Nanobody variants against dTDP-4-dehydrorhamnose 3,5-epimerase

How does a binder cover a surface where greasy and charged side chains lie side by side? This site on dTDP-4-dehydrorhamnose 3,5-epimerase mixes both across its strands and loops, and shutting out water, which suits the first kind, is costly for the second. All structures and binding changes here are computed predictions, not laboratory measurements.

Target sequence: MHTEALALPGCQLVHLDRFEDARGCFVKTYQRAAFEAAGMEPLEGESFYTVSRQGVLRGMHFQIPPAQHAKLVHCQAGRVLDVFIDLRRGSPHYGQHQAIELSGDTGLALYLPAGIAHGFLTLSEQACMSYQVSSPHSPAHDAGIRWDSFGFDWPIAQPVLSERDQRHPALADFDSPFA

Starting nanobody: EVQLLESGGGLVQPGGSLRLSCAASGFTFSSYAMSWVRQAPGKGPEWVSGILRDTNFTYYADSVQGRFTISRDNSKNTLYLQMNSLRAEDTAVYYCARLRPGALLTKQGLGFIESRGQGTLVTVSS

Predicted complex (target, then binder):
């Protein structure tokens, strides 16, 4: 496993250990010792995944203090356009975003520290997005930024969104609690 | 070995159009995100446009948005750039670039270029 620093401080592109043979592949996703050696927060809260059809957009999600968490985002199958936003007021990149393609055939993952909003658009017919997080789901602290409110030109005019994801505040109206 | 061969450059008047092509060989073209970058005389490289492995997902620098269209034909291993409403500031050598996996799809993606061609010169002049 090795990592590359991204422009948003603390965000990392993670090159997972991926092994192929005639049967398919084996991918090591979370390795505590490797994460500690790379200076990343242990992700011992919970793990979960979503399955989404083409054109589904999920985001832009985070948990607010005191239930904030870091996450490892991994596309096990399919392809997504993953977008993340710096919501930390002490960051020189506050309100800035980055976008990256994640897919099941590359062994790439995204490490996002607390204070980073995350979302994705499903590019393939179907995609499976896996998450490992540092603290468990807390419904009272679950929050978001509206998908179309931070200047990113999504390559879709009418994504499929949950009602909750349609109702998030715009970035400009969000009073961030992250330092 | 990876080869990227740009063509279609030339001299054109302001307001004119050109279509650039990039013939790719030596790799599985359909597995890579691709980009156009340009370098004006005496200046550093500038990211122009990118396209994912799918033809539907395209990105543009603000300076060319609405005027340039990137496309690809995976059956012909060819990347295209349609340039309309050309301006004097579009004068540059244009390079076809293959991006490594995990490349950012914005102007910050210049550091993710694995390979590029020799370029084709576009001159916009009266």
């Amino acid at each position: 496993m090795h990592t590359e620093a991204l422009a948003l401080p603390g965000c990392q592109l993670v090159h997972l250990d991926r092994f192929e043979d005639a049967r398919g592949c084996f991918v090591k996703t979370y390795q505590r010792a490797a994460f500690e050696a790379a200076g990343m927060e242990p992700l011992e809260g919970e793990s979960f995944y979503t399955v989404s059809r083409q054109g589904v957009l999920r985001g832009m999600h985070f948990q607010i203090p005191p239930a904030q968490h870091a996450k490892l985002v991994h596309c096990q199958a399919g392809r997504v356009l993953d977008v993340f936003i710096d919501l930390r007021r002490g960051s020189p990149h506050y309100g800035q975003h980055q976008a990256i393609e994640l897919s099941g055939d590359t062994g790439l993952a995204l490490y996002l520290p607390a204070g980073i909003a995350h979302g994705f658009l499903t590019l393939s017919e179907q995609a499976c997005m896996s998450y490992q997080v540092s603290s468990p789901h807390s419904p009272a602290h679950d929050a978001g930024i509206r998908w179309d409110s931070f200047g990113f030109d999504w390559p879709i005019a009418q994504p499929v969104l949950s009602e909750r994801d349609q109702r998030h505040p715009a970035l400009a109206d969000f009073d961030s609690p992250f330092a | 070995e990876v080869q990227l061969l740009e063509s279609g450059g030339g001299l054109v008047q302001p307001g004119g159009s050109l279509r650039l092509s990039c013939a790719a060989s030596g790799f599985t073209f359909s597995s890579y995100a691709m980009s156009w970058v340009r370098q004006a005389p005496g200046k550093g490289p500038e990211w122009v446009s990118g396209i994912l492995r799918d033809t539907n997902f395209t990105y543009y620098a603000d300076s060319v948005q609405g005027r340039f269209t990137i496309s690809r034909d995976n059956s012909k291993n060819t990347l295209y750039l349609q340039m309309n409403s050309l301006r004097a500031e579009d004068t540059a050598v244009y390079y076809c670039a293959r991006l490594r996996p995990g490349a950012l799809l914005t102007k910050q993606g210049l550091g993710f270029i694995e390979s590029r061609g020799q370029g084709t010169l576009v001159t916009v002049s009266s």

Residues are numbered sequentially along each chain, not by an antibody scheme. The nanobody meets the target through two loops, CDR2 and CDR3. Each candidate is made from and compared with the template, the best design so far, and its mutations are carried forward only if it ranks better.

What does P101M do in CDR3, where the proline grazes target T106 and L108? The candidate scores below the template, and no reliable pose is predicted for it. Proline restricts the backbone, so a flexible methionine may leave the loop less well shaped.

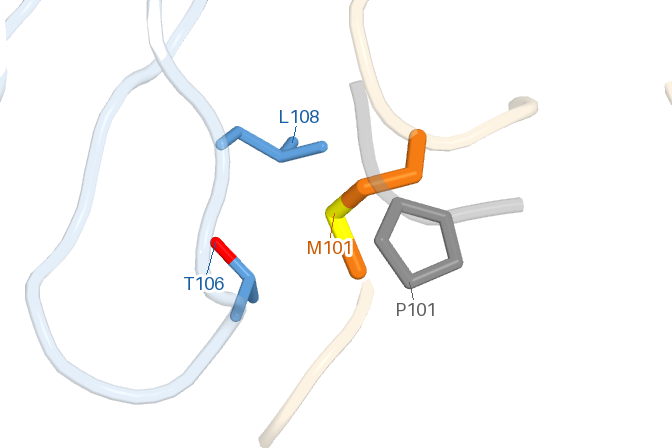
P101M beside target T106 and L108, with the old side chain in gray, the new one in orange and target residues in blue. Throughout, dashed lines are the polar contacts of just the one model drawn; the text goes by what most predictions agree on, which may be fewer bonds.

How does R53Q fare in CDR2? The arginine forms salt bridges with target E101 and D105 and a hydrogen bond to target S103, while lying near the like charge of target R79. The candidate ranks far worse and cannot be placed with confidence. Glutamine can form hydrogen bonds but is neutral, so it probably makes a poor partner for the acidic pair.

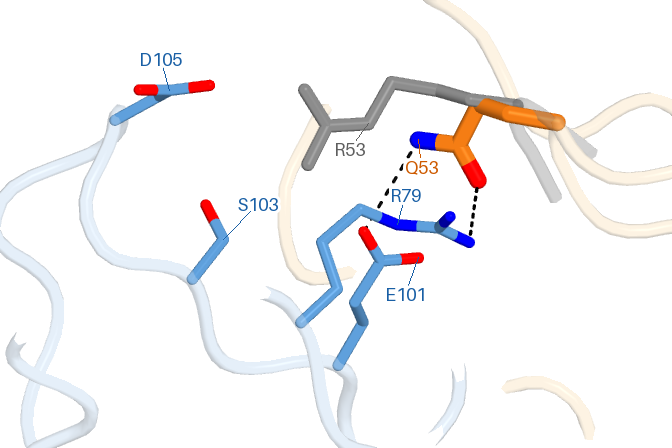
R53Q with target R79, E101, S103 and D105.

What about R53K, which offers a different positive side chain to target E101 and D105? It also scores far below the template, with no dependable pose. Charge alone appears insufficient. Arginine's flat guanidinium group can donate hydrogen bonds across a wider span than lysine's amine, which may let it bridge the acids.

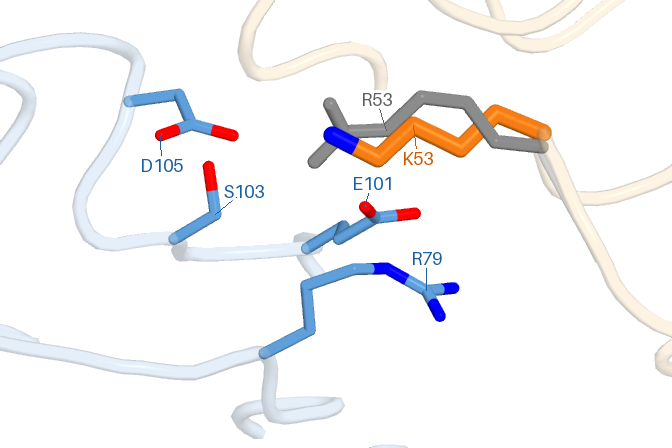
R53K with target R79, E101, S103 and D105.

What follows from G102V, at a CDR3 glycine in light contact with target L13, I100 and L108? The candidate underperforms in silico, and its placement is uncertain. A branched side chain may crowd this close approach, or the loop may need backbone angles that come easily only to glycine.

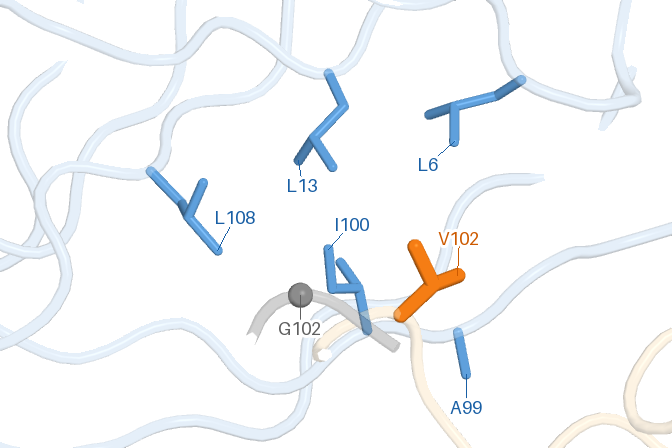
G102V among target L6, L13, A99, I100 and L108.

How does G111R compare, at a CDR3 glycine with no lasting target contact? It ranks far better and becomes the template. The arginine forms a salt bridge with target E4 and a hydrogen bond to the backbone of target A5. Its length and charge probably give the loop another anchor at an acid that already pairs with binder R100 in the starting design.

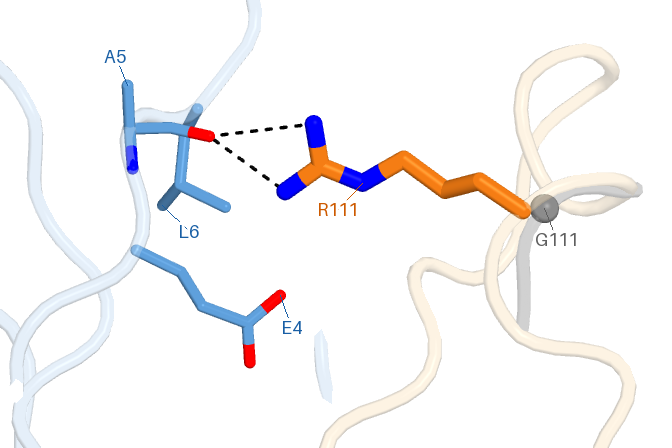
G111R with target E4, A5 and L6.

What happens with F57W/Q108R/F112I? In CDR2, F57 rests on target P155; in CDR3, Q108 brushes target A7 and Q98, and F112 just reaches target E4. The candidate scores far below the template and has no trustworthy pose. The bulk of tryptophan, the added charge or the lost ring could each be responsible, and their effects cannot be separated.

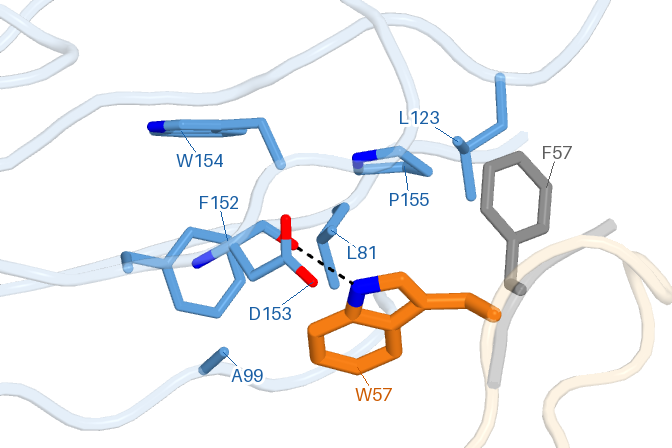
F57W with target L81, A99, L123, F152, D153, W154 and P155.

Does T106D alter the ranking, when this CDR3 threonine only skims target Q98 and A99? The candidate ranks about level with the template, which stays as it is. The aspartate finds no steady partner, although binder F112 now lies against target L13. In this setting, either small polar residue seems acceptable.

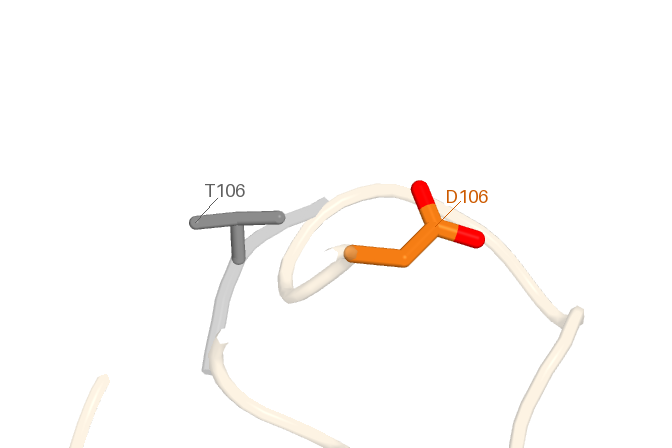
T106D, with the old binder laid onto the new pose and no target residue near enough to draw.

How does R53K behave with binder R111 in place? R53 still pairs with target E101 and D105 and hydrogen bonds to target S103. The candidate again ranks far worse, without a reliable pose. The added anchor in CDR3 apparently cannot make up for losing the arginine in CDR2.

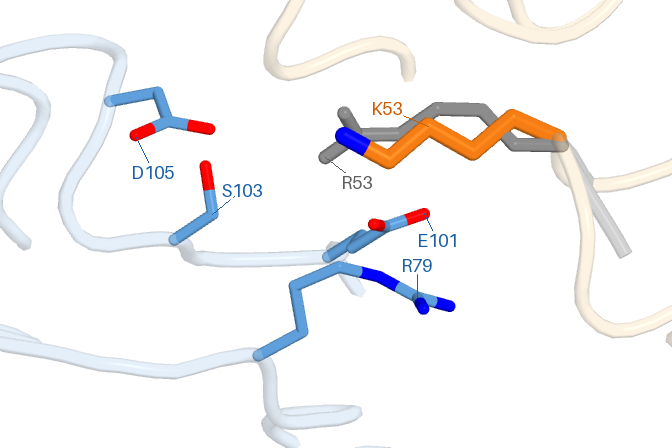
R53K shown with target R79, E101, S103 and D105.

What comes of A103W, at a CDR3 alanine that lightly touches target A99 and I100? It underperforms by a wide margin in silico, and the prediction settles on no clear pose. With the loop running so near a target strand, there may be no room for tryptophan unless the backbone moves.

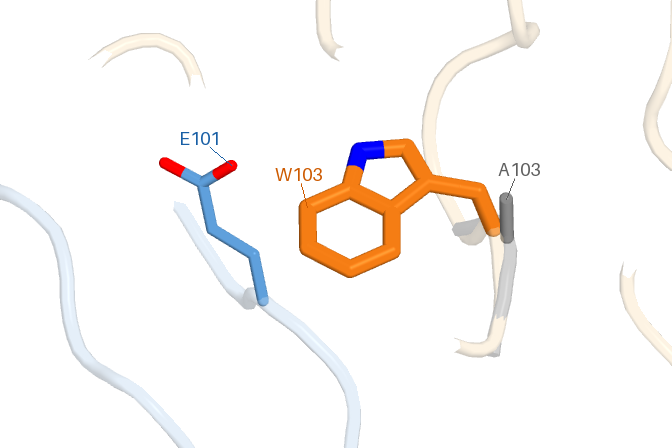
A103W beside target E101.

Where does F57N/Y59W/L105F land? Binder F57 lies on target P155, binder Y59 has no steady partner, and binder L105 sits against target A99 and I100, with a backbone-to-backbone hydrogen bond to A99. The candidate scores far below the template. N57 still meets target P155 and W59 reaches target L81 and F152, but F105 only grazes target A99. Losing the leucine's packing and backbone bond is a plausible cause, though no mutation is isolated.

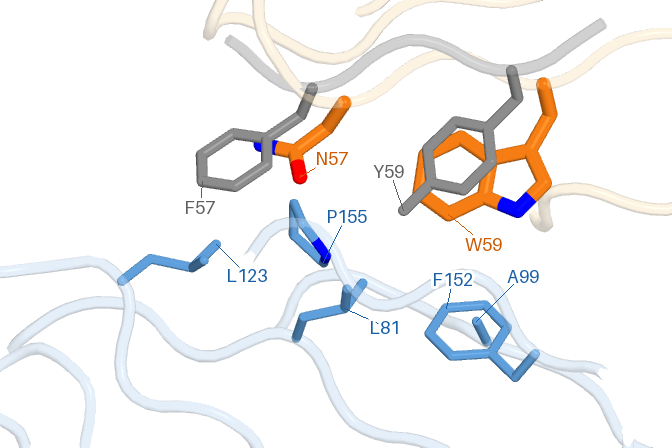
F57N/Y59W with target L81, A99, L123, F152 and P155.

And R53Y/F57E/R111V? It replaces the arginine paired with target E101 and D105, the ring on target P155, and the arginine that holds target E4 and A5. It ranks far worse and cannot be confidently positioned. Removing positive charges and adding a negative one probably suits this acidic site poorly, but each mutation's share is unknown.

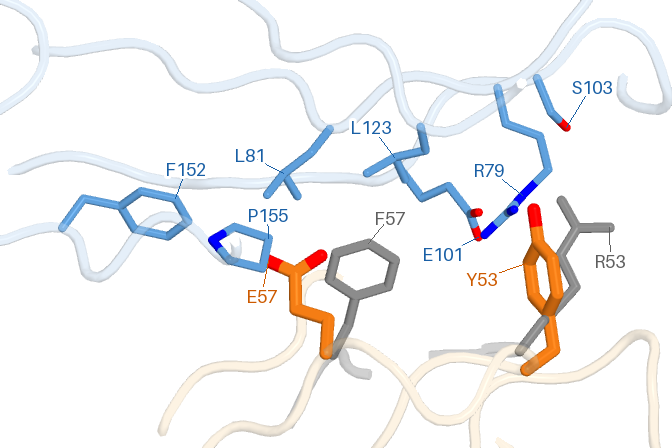
R53Y/F57E laid onto the earlier design's pose, with target R79, L81, E101, S103, L123, F152 and P155.

What is the effect of F57L/T106D/I113V? Binder F57 contacts target P155, binder T106 skims target Q98 and A99, and I113 in CDR3 has no regular contact. The candidate outperforms the template in silico and takes its place. L57 fits against target L123 and P155, D106 hydrogen bonds to target Q98, and V113 remains without a partner. Elsewhere, binder Q108 settles on target A7 and bonds to its backbone, binder F112 meets target L13, and binder R53 loses its bond to target S103. Since T106D alone ranks level, the gain probably involves one or both of the other mutations, perhaps in concert with it.

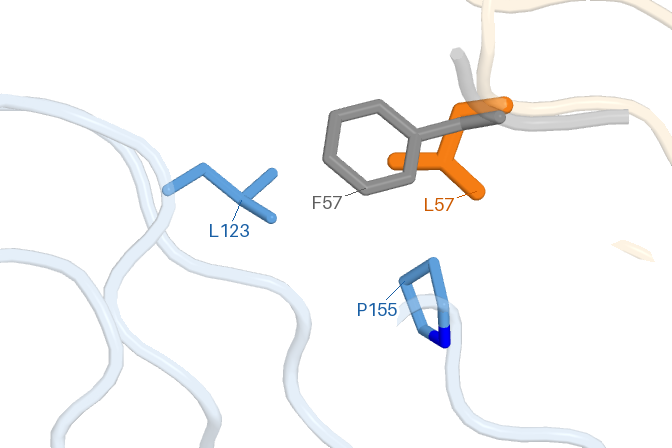
F57L with target L123 and P155.

What does G109A bring to a CDR3 position with no consistent target contact? It scores above the template and is carried forward. The alanine has no steady contact either, so contacts do not explain the result. Its methyl group may help by limiting the loop's freedom.

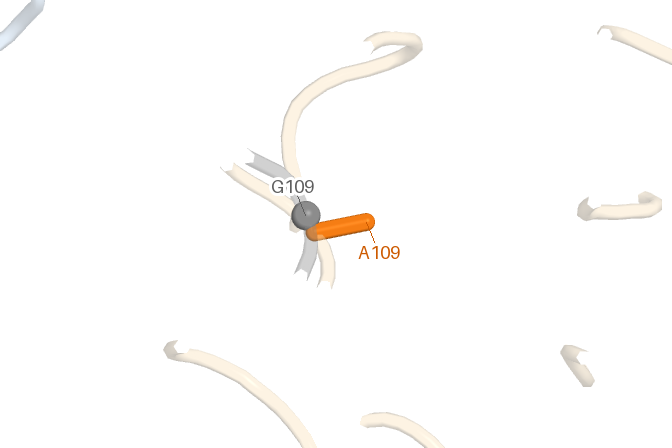
G109A, with no target residue close enough to be drawn.

How does L105K do, where the binder's leucine now nestles against target L81, A99 and I100 and keeps its backbone bond to A99? It ranks far worse, with no credible pose. Lysine would bring a charge onto a nonpolar patch, where the cost of shedding its water is unlikely to be repaid.

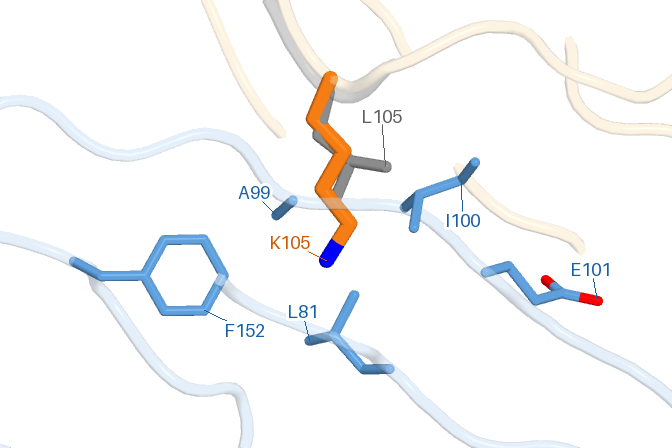
L105K laid onto the earlier design's pose, with target L81, A99, I100, E101 and F152.

What of D106M, which replaces the binder aspartate bonded to target Q98? The candidate scores far below the template. Methionine makes no steady contact, binder L105 loses target I100, and binder Q108 loses its bond to the backbone of target A7. Threonine ranks level with aspartate in an earlier template, so the missing Q98 bond may be only part of the reason, with the long nonpolar side chain also unsettling the loop.

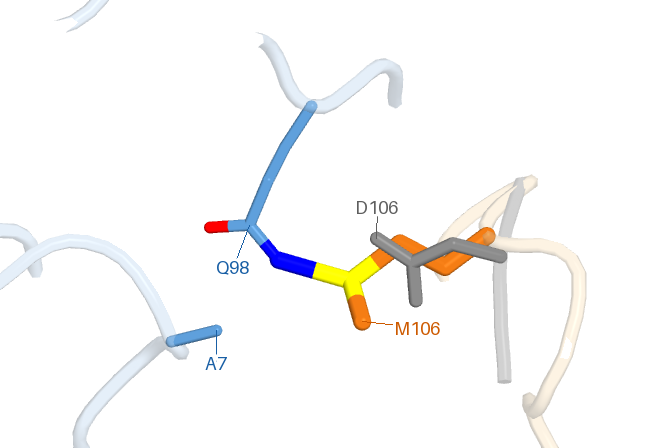
D106M with target A7 and Q98.

How does L104F rank, given that this CDR3 leucine lies against target L6, Q98 and I100? It underperforms heavily in silico. The ring keeps those partners and adds target F84 and A99, but binder L105 loses target I100 and binder D106 loses its bond to target Q98. Binder R53 also trades packing against target R79 for a bond to target S103. The larger residue seems to gain its contacts by displacing its neighbors.

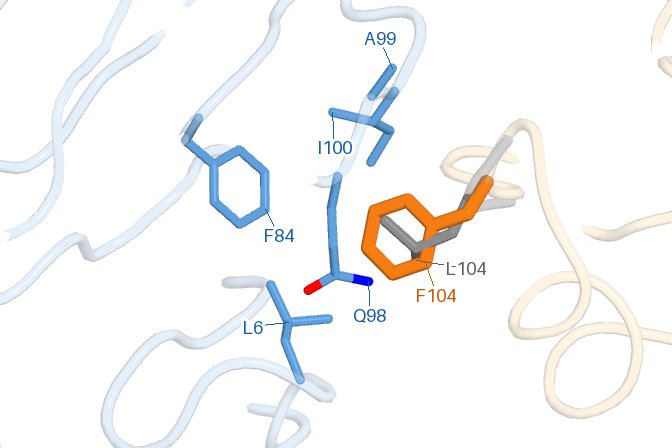
L104F among target L6, F84, Q98, A99 and I100.

What does G102I do at the binder glycine that brushes target L13, I100 and L108? It ranks far worse. Isoleucine presses against target L13 and L108, binder Q108 gains a bond to the backbone of target A5, and binder F112 meets target E4. However, binder P101 and L105 lose their packing with target T106 and I100, respectively. As with valine, a branched side chain probably forces the loop out of position.

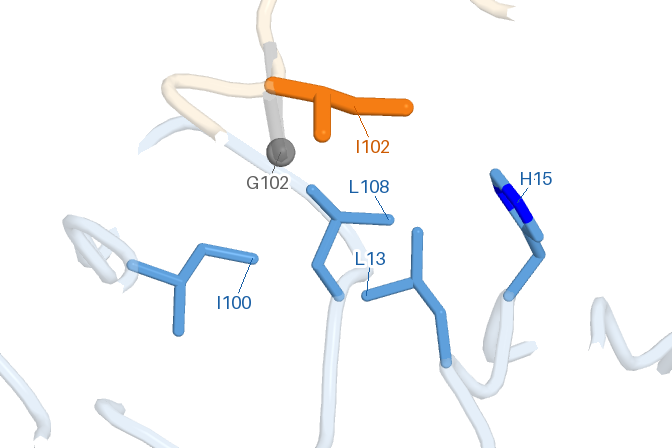
G102I with target L13, H15, I100 and L108.

How does P101H/Q108Y/F112T compare? Binder P101 rests on target T106, binder Q108 hydrogen bonds to target Q98 and the A7 backbone, and binder F112 covers target L13. The candidate scores below the template. H101 still meets target T106, Y108 touches target A7 without the hydrogen bonds, and T112 has no lasting contact. Binder R111 loses its salt bridge to target E4, and binder R53 and L105 lose packing with target R79 and I100. A bond from R53 to target S103 and contact between binder Y59 and target F152 apparently do not compensate, though no single mutation can be blamed.

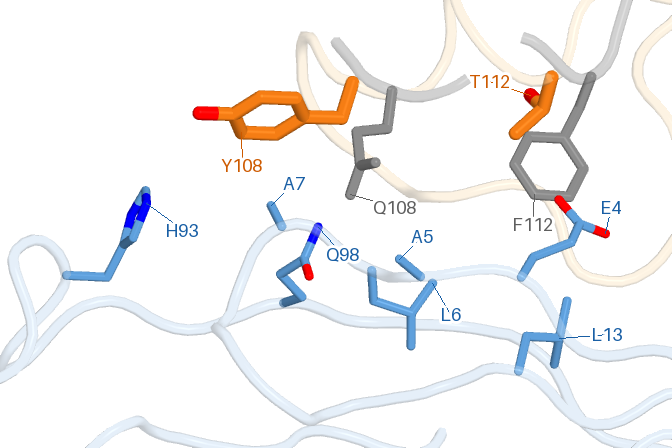
Q108Y/F112T with target E4, A5, L6, A7, L13, H93 and Q98.

Which design ranks best overall? It carries F57L/T106D/G109A/G111R/I113V, scores far above the start and has a confidently predicted interface.

Final nanobody: EVQLLESGGGLVQPGGSLRLSCAASGFTFSSYAMSWVRQAPGKGPEWVSGILRDTNLTYYADSVQGRFTISRDNSKNTLYLQMNSLRAEDTAVYYCARLRPGALLDKQALRFVESRGQGTLVTVSS

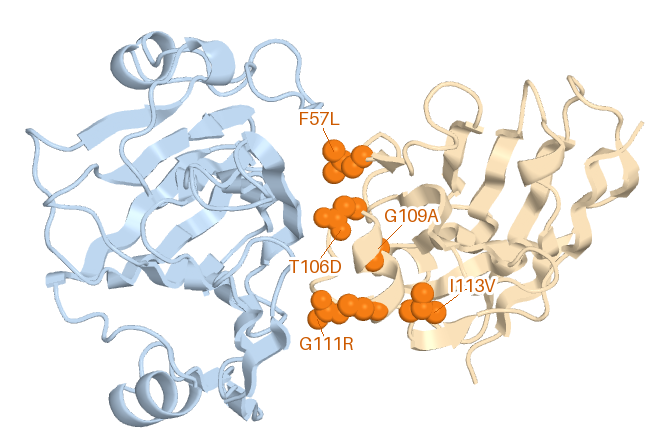
The whole final complex, with the target pale blue, the binder pale orange and side chains that differ from the start as orange spheres.

What does this target want from a binder? The predictions favor matched charges around a snug nonpolar center. Binder R53 pairs with target E101 and D105, and neither lysine nor glutamine stands in for it. Binder D54 pairs with target R79, while binder R100 and R111 engage target E4. In the center, the favored design has leucines at binder positions 104 and 105 covering target L6, L81, A99 and I100, with a backbone bond to A99.

Around these, the predictions favor a nonpolar side chain such as leucine at binder position 57 for target L123 and P155, a small polar residue at 106, and proline, glycine and alanines at 101, 102, 103 and 109, probably for loop shape. Binder Q108 adds hydrogen bonds and F112 covers target L13, though neither is tested alone. The predictions disfavor giving up the arginine anchors, putting a positive charge at binder position 105, and adding bulk at 102 to 104, even when the larger side chain touches more of the target.